A nanobody and a tryptophan loop, one variant at a time

A tryptophan, flanked by an arginine and a proline, sits in a loop of the putative glutathione-dependent formaldehyde-activating enzyme from Halomonas elongata. This enzyme is our target, and the binder is a 119-residue nanobody. All structures and binding changes here are computed predictions, not measurements.

Target sequence: MLLEGSCHCGAVRFRVVSPHPYPFNRCYCSICRKTAGGGGYAINLSGDADTLVVHGAEHTSIYQAEIDGLTSPGERHFCSRCASALWVFDPRWPELVHPFASAIDSDLPRPPERVHLMLENKPDWVEIESREQDRCFAGYPDESIAEWHARLGLEEG

Starting nanobody: QLQLVETGGGLVKPGGSLRLSCVVSGFTFKSYAMAWVRQAPGKELEWVSSMKTSGSNTYYEDSVRGRFTISTDNAKNTLYLQMSSLKPEDTAVYYCARVARDWAPFDYWGQGTQVTVSS

Modelled complex:
Amino acid sequence: MLLEGSCHCGAVRFRVVSPHPYPFNRCYCSICRKTAGGGGYAINLSGDADTLVVHGAEHTSIYQAEIDGLTSPGERHFCSRCASALWVFDPRWPELVHPFASAIDSDLPRPPERVHLMLENKPDWVEIESREQDRCFAGYPDESIAEWHARLGLEEG
Amino acid sequence: QLQLVETGGGLVKPGGSLRLSCVVSGFTFKSYAMAWVRQAPGKELEWVSSMKTSGSNTYYEDSVRGRFTISTDNAKNTLYLQMSSLKPEDTAVYYCARVARDWAPFDYWGQGTQVTVSS
Repeated sequence: MLLEGSCHCGAVRFRVVSPHPYPFNRCYCSICRKTAGGGGYAINLSGDADTLVVHGAEHTSIYQAEIDGLTSPGERHFCSRCASALWVFDPRWPELVHPFASAIDSDLPRPPERVHLMLENKPDWVEIESREQDRCFAGYPDESIAEWHARLGLEEG
Repeated sequence: QLQLVETGGGLVKPGGSLRLSCVVSGFTFKSYAMAWVRQAPGKELEWVSSMKTSGSNTYYEDSVRGRFTISTDNAKNTLYLQMSSLKPEDTAVYYCARVARDWAPFDYWGQGTQVTVSS
């Protein structure tokens, strides 16, 4: 599926092909909560890094989180004009890019179940809107993004 | 059976060079991204470098960029790490690793090869 995204101010636009377009995971870690600026979580999609096309790349900046005094190699790309969170590129997974679902302008398919992860980092004021079919994890889930799509027969392509 | 075998470690003086090799068997080498990771005494594993074996894209941790070069010989299923301008802080066991497709960073790695940088 072709995903089309942008920042709020329009200075940055991008496209990426994803075989895994369902916005099913909700990551409640402190980095996602603080850098995404939303309701206490972020939704990371998965895309083919070789298909990423960016317009207005000169208006992007990169943030690398520090964890216990060490800089993470994960690159959080955001608009330098409006601060919109756009995608993560982590050179440890050089074939992947992870757009934030919040940056996608094209229609995203509706996930039949969701995964709530990193709940040990969730502050008390954030409520989990869990459903019967949803799965909850204190830390990382037991499925990758690709494995979730494969198990449910939802792979695109 | 999947195997990754690292060689080329040793003792070297600061400013010296070494070339590490990793011979891979049991999977289609060009279908995966590959990495070097290291562990210094008493420290956690640290990512050093990755590359796409299906292309030429290479990536480096900041402290090694410009000093280390990752490369492959796909015909020989071999991953290399050329290390130059070595520093005492580069002292570690170096592991060759296959990059996992998602969340988990690496799914297979070798036994490691010791690199010691000392006067």

Numbering is sequential along each chain, with no antibody scheme. The starting nanobody surrounds the loop carrying target Trp93: its framework Trp47 lies against target Pro91 and Arg92, its CDR1 and CDR2 loops meet Pro94 and Glu95, and its CDR3 holds Trp93 itself. Each candidate is compared with the reference, the best design so far.

Q: Is the candidate with Lys52 to Asn and Ala100 to Trp predicted to bind worse than the reference?

A: Yes, worse. In the reference, CDR2's Lys52 forms a salt bridge with target Asp50, and the backbone of CDR3's Ala100 hydrogen-bonds to target Trp93. The candidate cannot be placed reliably, so neither mutation can be singled out.

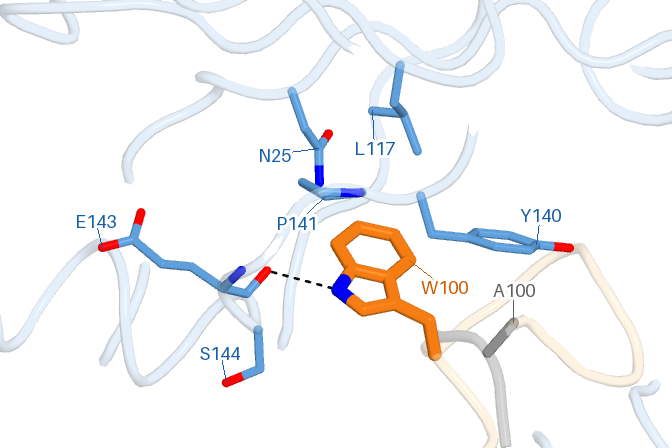
Ala100 to Trp, with the reference overlaid on the new pose, the old side chain gray, the new one orange, and target residues including Tyr140 and Pro141 blue. Only one of the repeated predictions is pictured each time, with dashes for its possible hydrogen bonds; the text follows the consensus of the predictions, so the two can differ.

Q: Is Asp102 to Tyr enhancing, neutral or detrimental for predicted affinity?

A: Neutral, so Asp stays. This CDR3 residue trades hydrogen bonds with target Trp93 and Ser144 for one with His20, plus packing against Pro19, His20 and Ala146. Gains and losses seem to cancel.

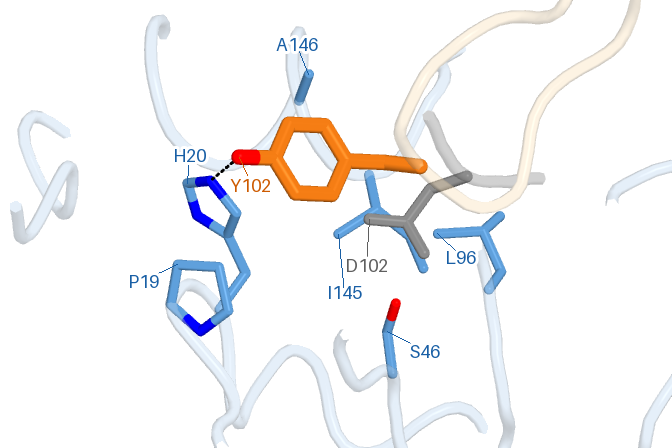
Asp102 to Tyr, overlaid on the new pose near target Pro19, His20 and Ala146.

Q: What do Lys52 to His and Tyr59 to Met do to binding?

A: They impair predicted binding. The pair removes the lysine that reaches target Asp50 and the CDR2 ring that rests on target Phe89, Pro91 and Pro94. Aromatic rings stack well against prolines, so losing one may hurt, though the new pose is too uncertain to tell.

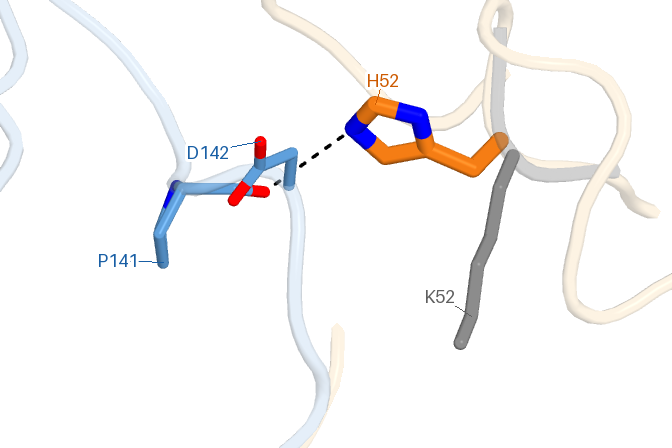
Lys52 to His, overlaid on the new pose near target Pro141 and Asp142.

Q: Is the candidate with Met51 to Ile and Lys52 to Arg expected to bind worse?

A: No, far better, and it becomes the reference. Arg52 keeps lysine's salt bridge to target Asp50 and hydrogen bond to the Pro94 backbone. Ile51, like methionine, only grazes target Pro94. The new contact is next door, where the backbone of binder Thr53 bonds to target Glu95. The pair may therefore work by settling the shape of CDR2.

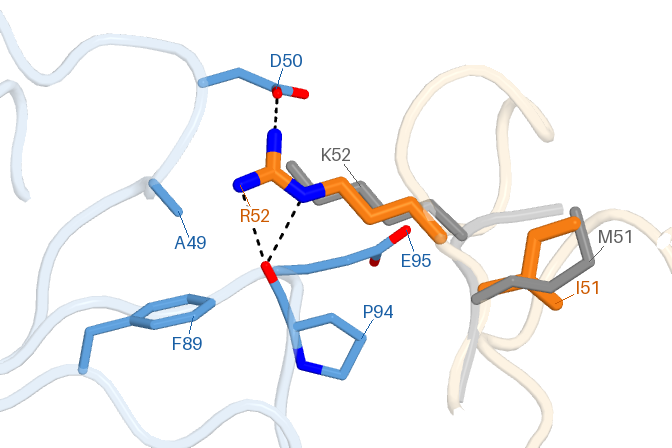
Met51 to Ile and Lys52 to Arg beside target Asp50, Pro94 and Glu95.

Q: Are Ile51 to Met and Tyr59 to Ile together enhancing, neutral or detrimental?

A: Strongly detrimental in the prediction, with no dependable pose. The candidate undoes half of the previous change and removes the ring covering target Phe89, Pro91 and Pro94. Either loss could be responsible.

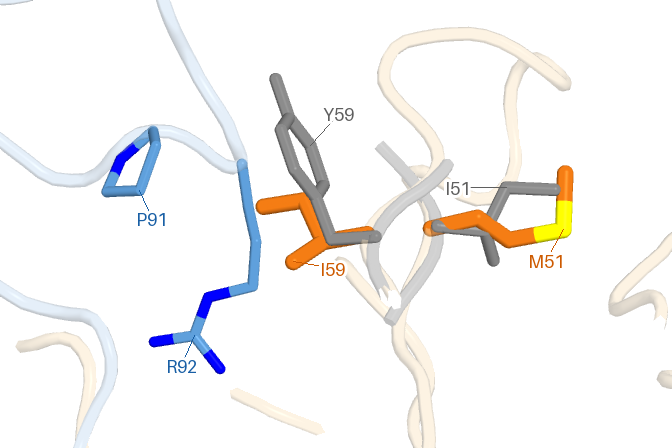
Ile51 to Met and Tyr59 to Ile, overlaid on the new pose near target Pro91 and Arg92.

Q: What does Ser50 to Asn do to binding?

A: It sharply impairs modelled binding. In CDR2, little Ser50 hydrogen-bonds to the backbone of target Pro91 and tucks against Pro94. Asparagine is also polar but perhaps too large for that space, although there is no trustworthy pose to confirm it.

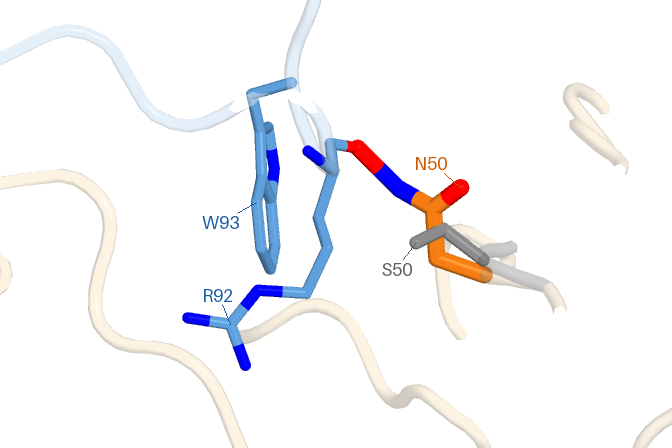
Ser50 to Asn, overlaid on the new pose near target Arg92 and Trp93.

Q: Is the candidate with Ile51 to Met and Val99 to Thr predicted to bind worse?

A: Yes, far worse, and its placement is uncertain. CDR3's Val99 sits against target Trp93 and Pro94, where threonine would bring a hydroxyl into a greasy contact. That possible cost cannot be separated from the return of methionine.

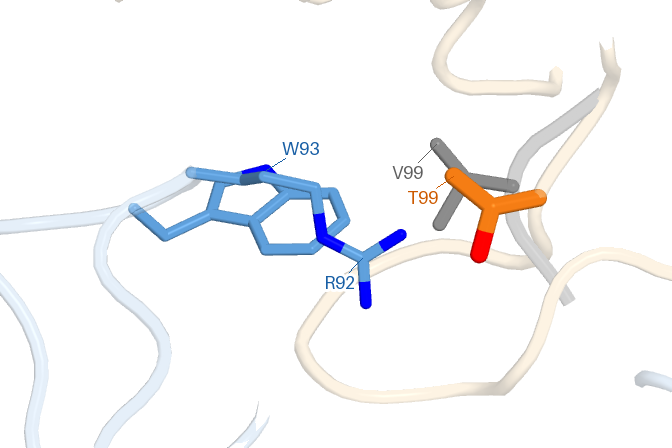
Val99 to Thr, overlaid on the new pose near target Arg92 and Trp93.

Q: How do Ile51 to Met and Arg52 to Asp rate: enhancing, neutral or detrimental?

A: Highly detrimental to predicted affinity. Aspartate would put a negative charge near target Asp50 and Glu95, so repulsion is plausible. But no convincing pose emerges, and methionine may contribute again.

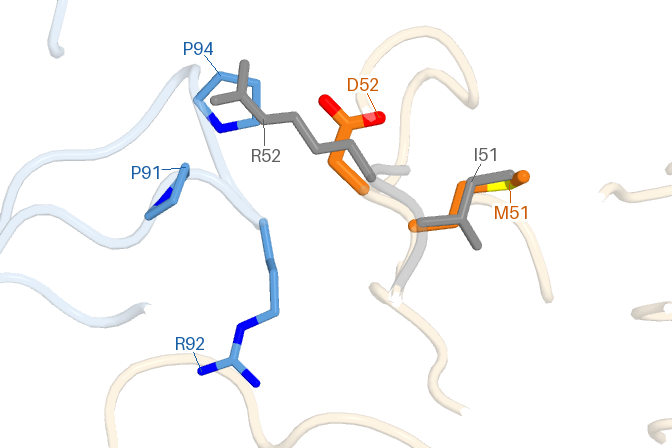
Ile51 to Met and Arg52 to Asp, overlaid on the new pose near target Pro91, Arg92 and Pro94.

Q: What does Arg101 to Lys do to binding?

A: It enhances predicted binding and is carried forward. Arg101 in CDR3 hardly reaches target Ser144, whereas Lys101 hydrogen-bonds to it through the backbone. The charge is unchanged, so the slimmer side chain may simply let the loop sit better.

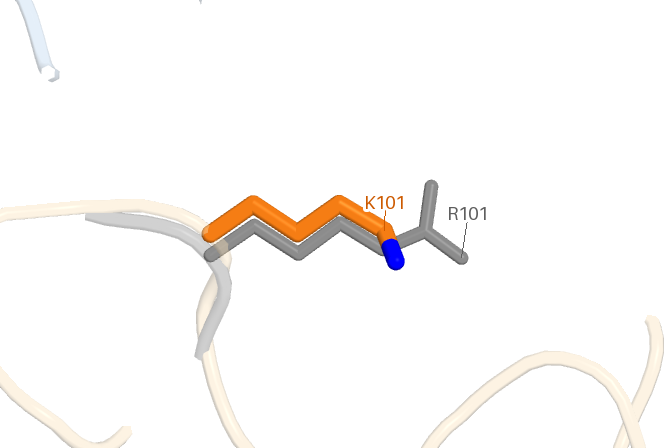
Arg101 to Lys, with no target residue near enough to draw.

Q: Is the Arg52 to Val candidate expected to bind worse than the reference?

A: No, they're comparable, and Arg stays. Valine gives up the salt bridge to target Asp50 and the bond to Pro94, yet still nestles against Pro94 and Glu95. Binder Ala33 also replaces Thr53 in making a backbone bond to Glu95. The salt bridge appears dispensable in this setting.

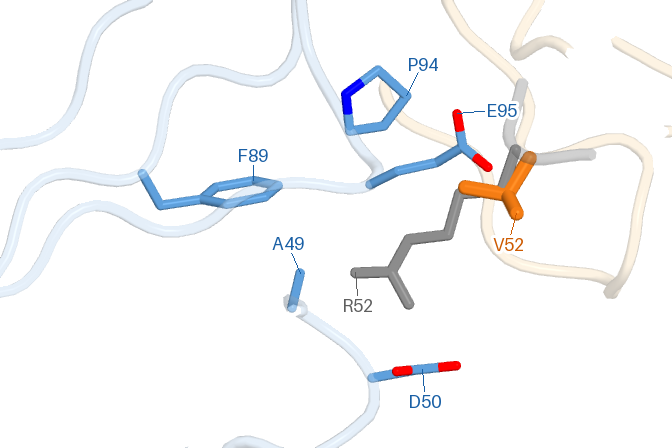
Arg52 to Val beside target Asp50, Pro94 and Glu95.

Q: Are Ala100 to His and Pro105 to Leu enhancing, neutral or detrimental?

A: Neutral, as computed, and neither is kept. His100 finds no lasting partner, and Leu105 loses most of proline's packing with target Arg92 and Trp93. New contacts outside CDR3, including a salt bridge from binder Arg52 to target Glu95, may compensate.

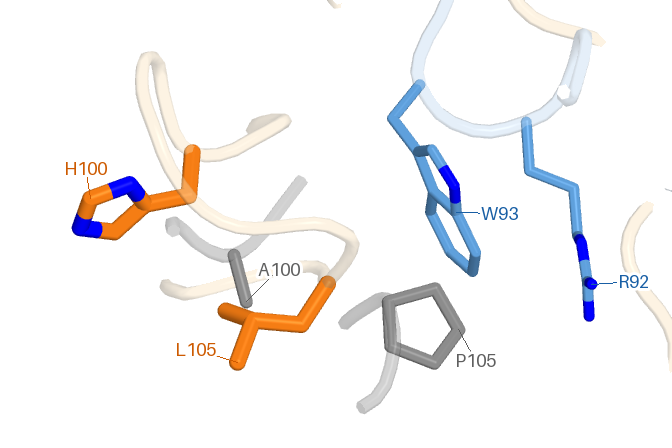
Ala100 to His and Pro105 to Leu beside target Arg92 and Trp93.

Q: What do Thr53 to Ser and Ala100 to Pro do to binding?

A: They enhance modelled binding, giving a new reference. Ser53 retains threonine's hydrogen bonds to target Glu95, and Pro100, like alanine, only brushes Trp93, so local contacts explain little. Further along CDR3, Asp102 exchanges its bond to target Trp93 for one to Ser144, and Trp103 leaves target Leu117 and meets Asn44, suggesting a reseated loop.

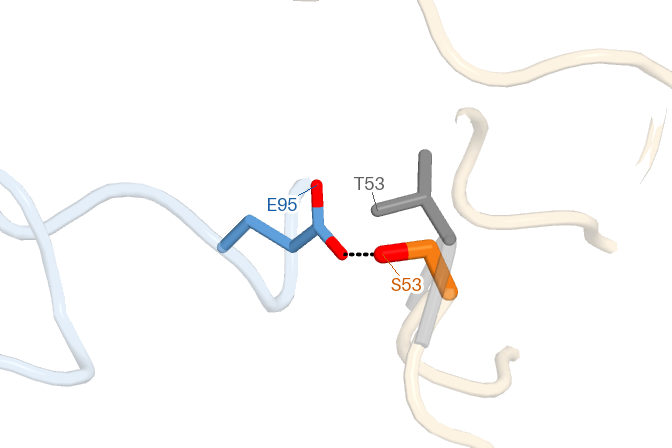
Thr53 to Ser beside target Glu95.

Q: Is the Ser53 to Tyr candidate predicted to bind worse?

A: Yes, slightly. Tyrosine keeps the backbone bond to target Glu95 but replaces serine's side-chain hydrogen bond with packing. A short hydroxyl probably suits that glutamate better.

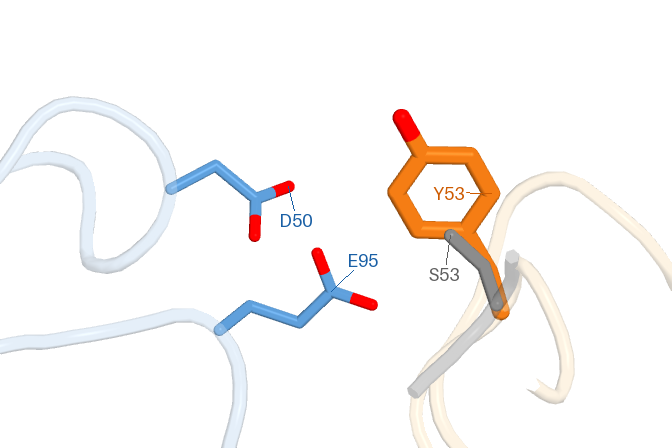
Ser53 to Tyr near target Asp50 and Glu95.

Q: Is Pro100 to Val enhancing, neutral or detrimental for predicted affinity?

A: Neutral, so Pro stays. Both residues merely skim target Trp93, while binder Asp102 switches its hydrogen bond from target Ser144 back to Trp93. Proline's rigid ring seems unnecessary here.

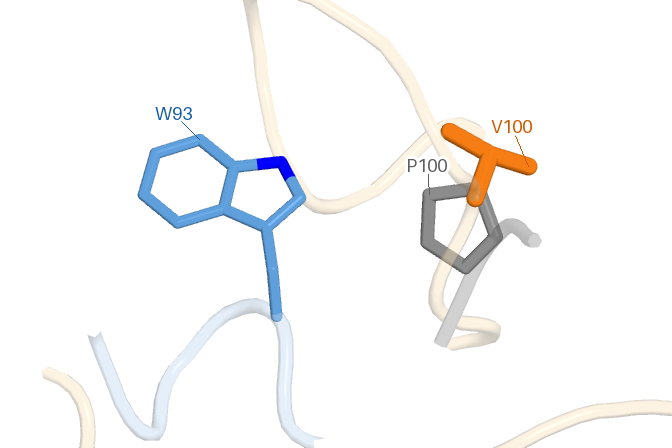
Pro100 to Val beside target Trp93.

The best design overall carries Met51 to Ile, Lys52 to Arg, Thr53 to Ser, Ala100 to Pro and Arg101 to Lys. It is predicted to bind far better than the start, with a confidently modelled interface.

Final nanobody: QLQLVETGGGLVKPGGSLRLSCVVSGFTFKSYAMAWVRQAPGKELEWVSSIRSSGSNTYYEDSVRGRFTISTDNAKNTLYLQMSSLKPEDTAVYYCARVPKDWAPFDYWGQGTQVTVSS

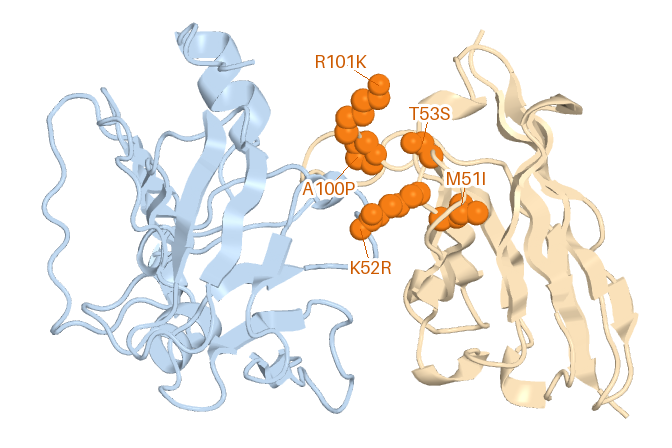
The final complex, with the target pale blue, the binder pale orange and side chains that differ from the start as orange spheres.

The predictions favor a binder that wraps the target loop from Pro91 to Glu95 in aromatic and nonpolar side chains. Binder Trp47 and Tyr59 cover its prolines, while Val99, Trp103 and Phe106 surround target Trp93. In CDR2 they favor a small serine at 50, a short hydroxyl at 53 facing target Glu95, and Ile51 paired with Arg52, though valine serves comparably at 52. In CDR3 they prefer lysine to arginine at 101, and accept proline or valine at 100 and aspartate or tyrosine at 102.

The clearest thing to avoid is asparagine at binder position 50, while tyrosine at 53 carries a slight predicted cost. Methionine at 51, aspartate, asparagine or histidine at 52, a nonaromatic residue at 59, threonine at 99 and tryptophan at 100 also deserve caution, though the evidence against each comes only from paired mutations.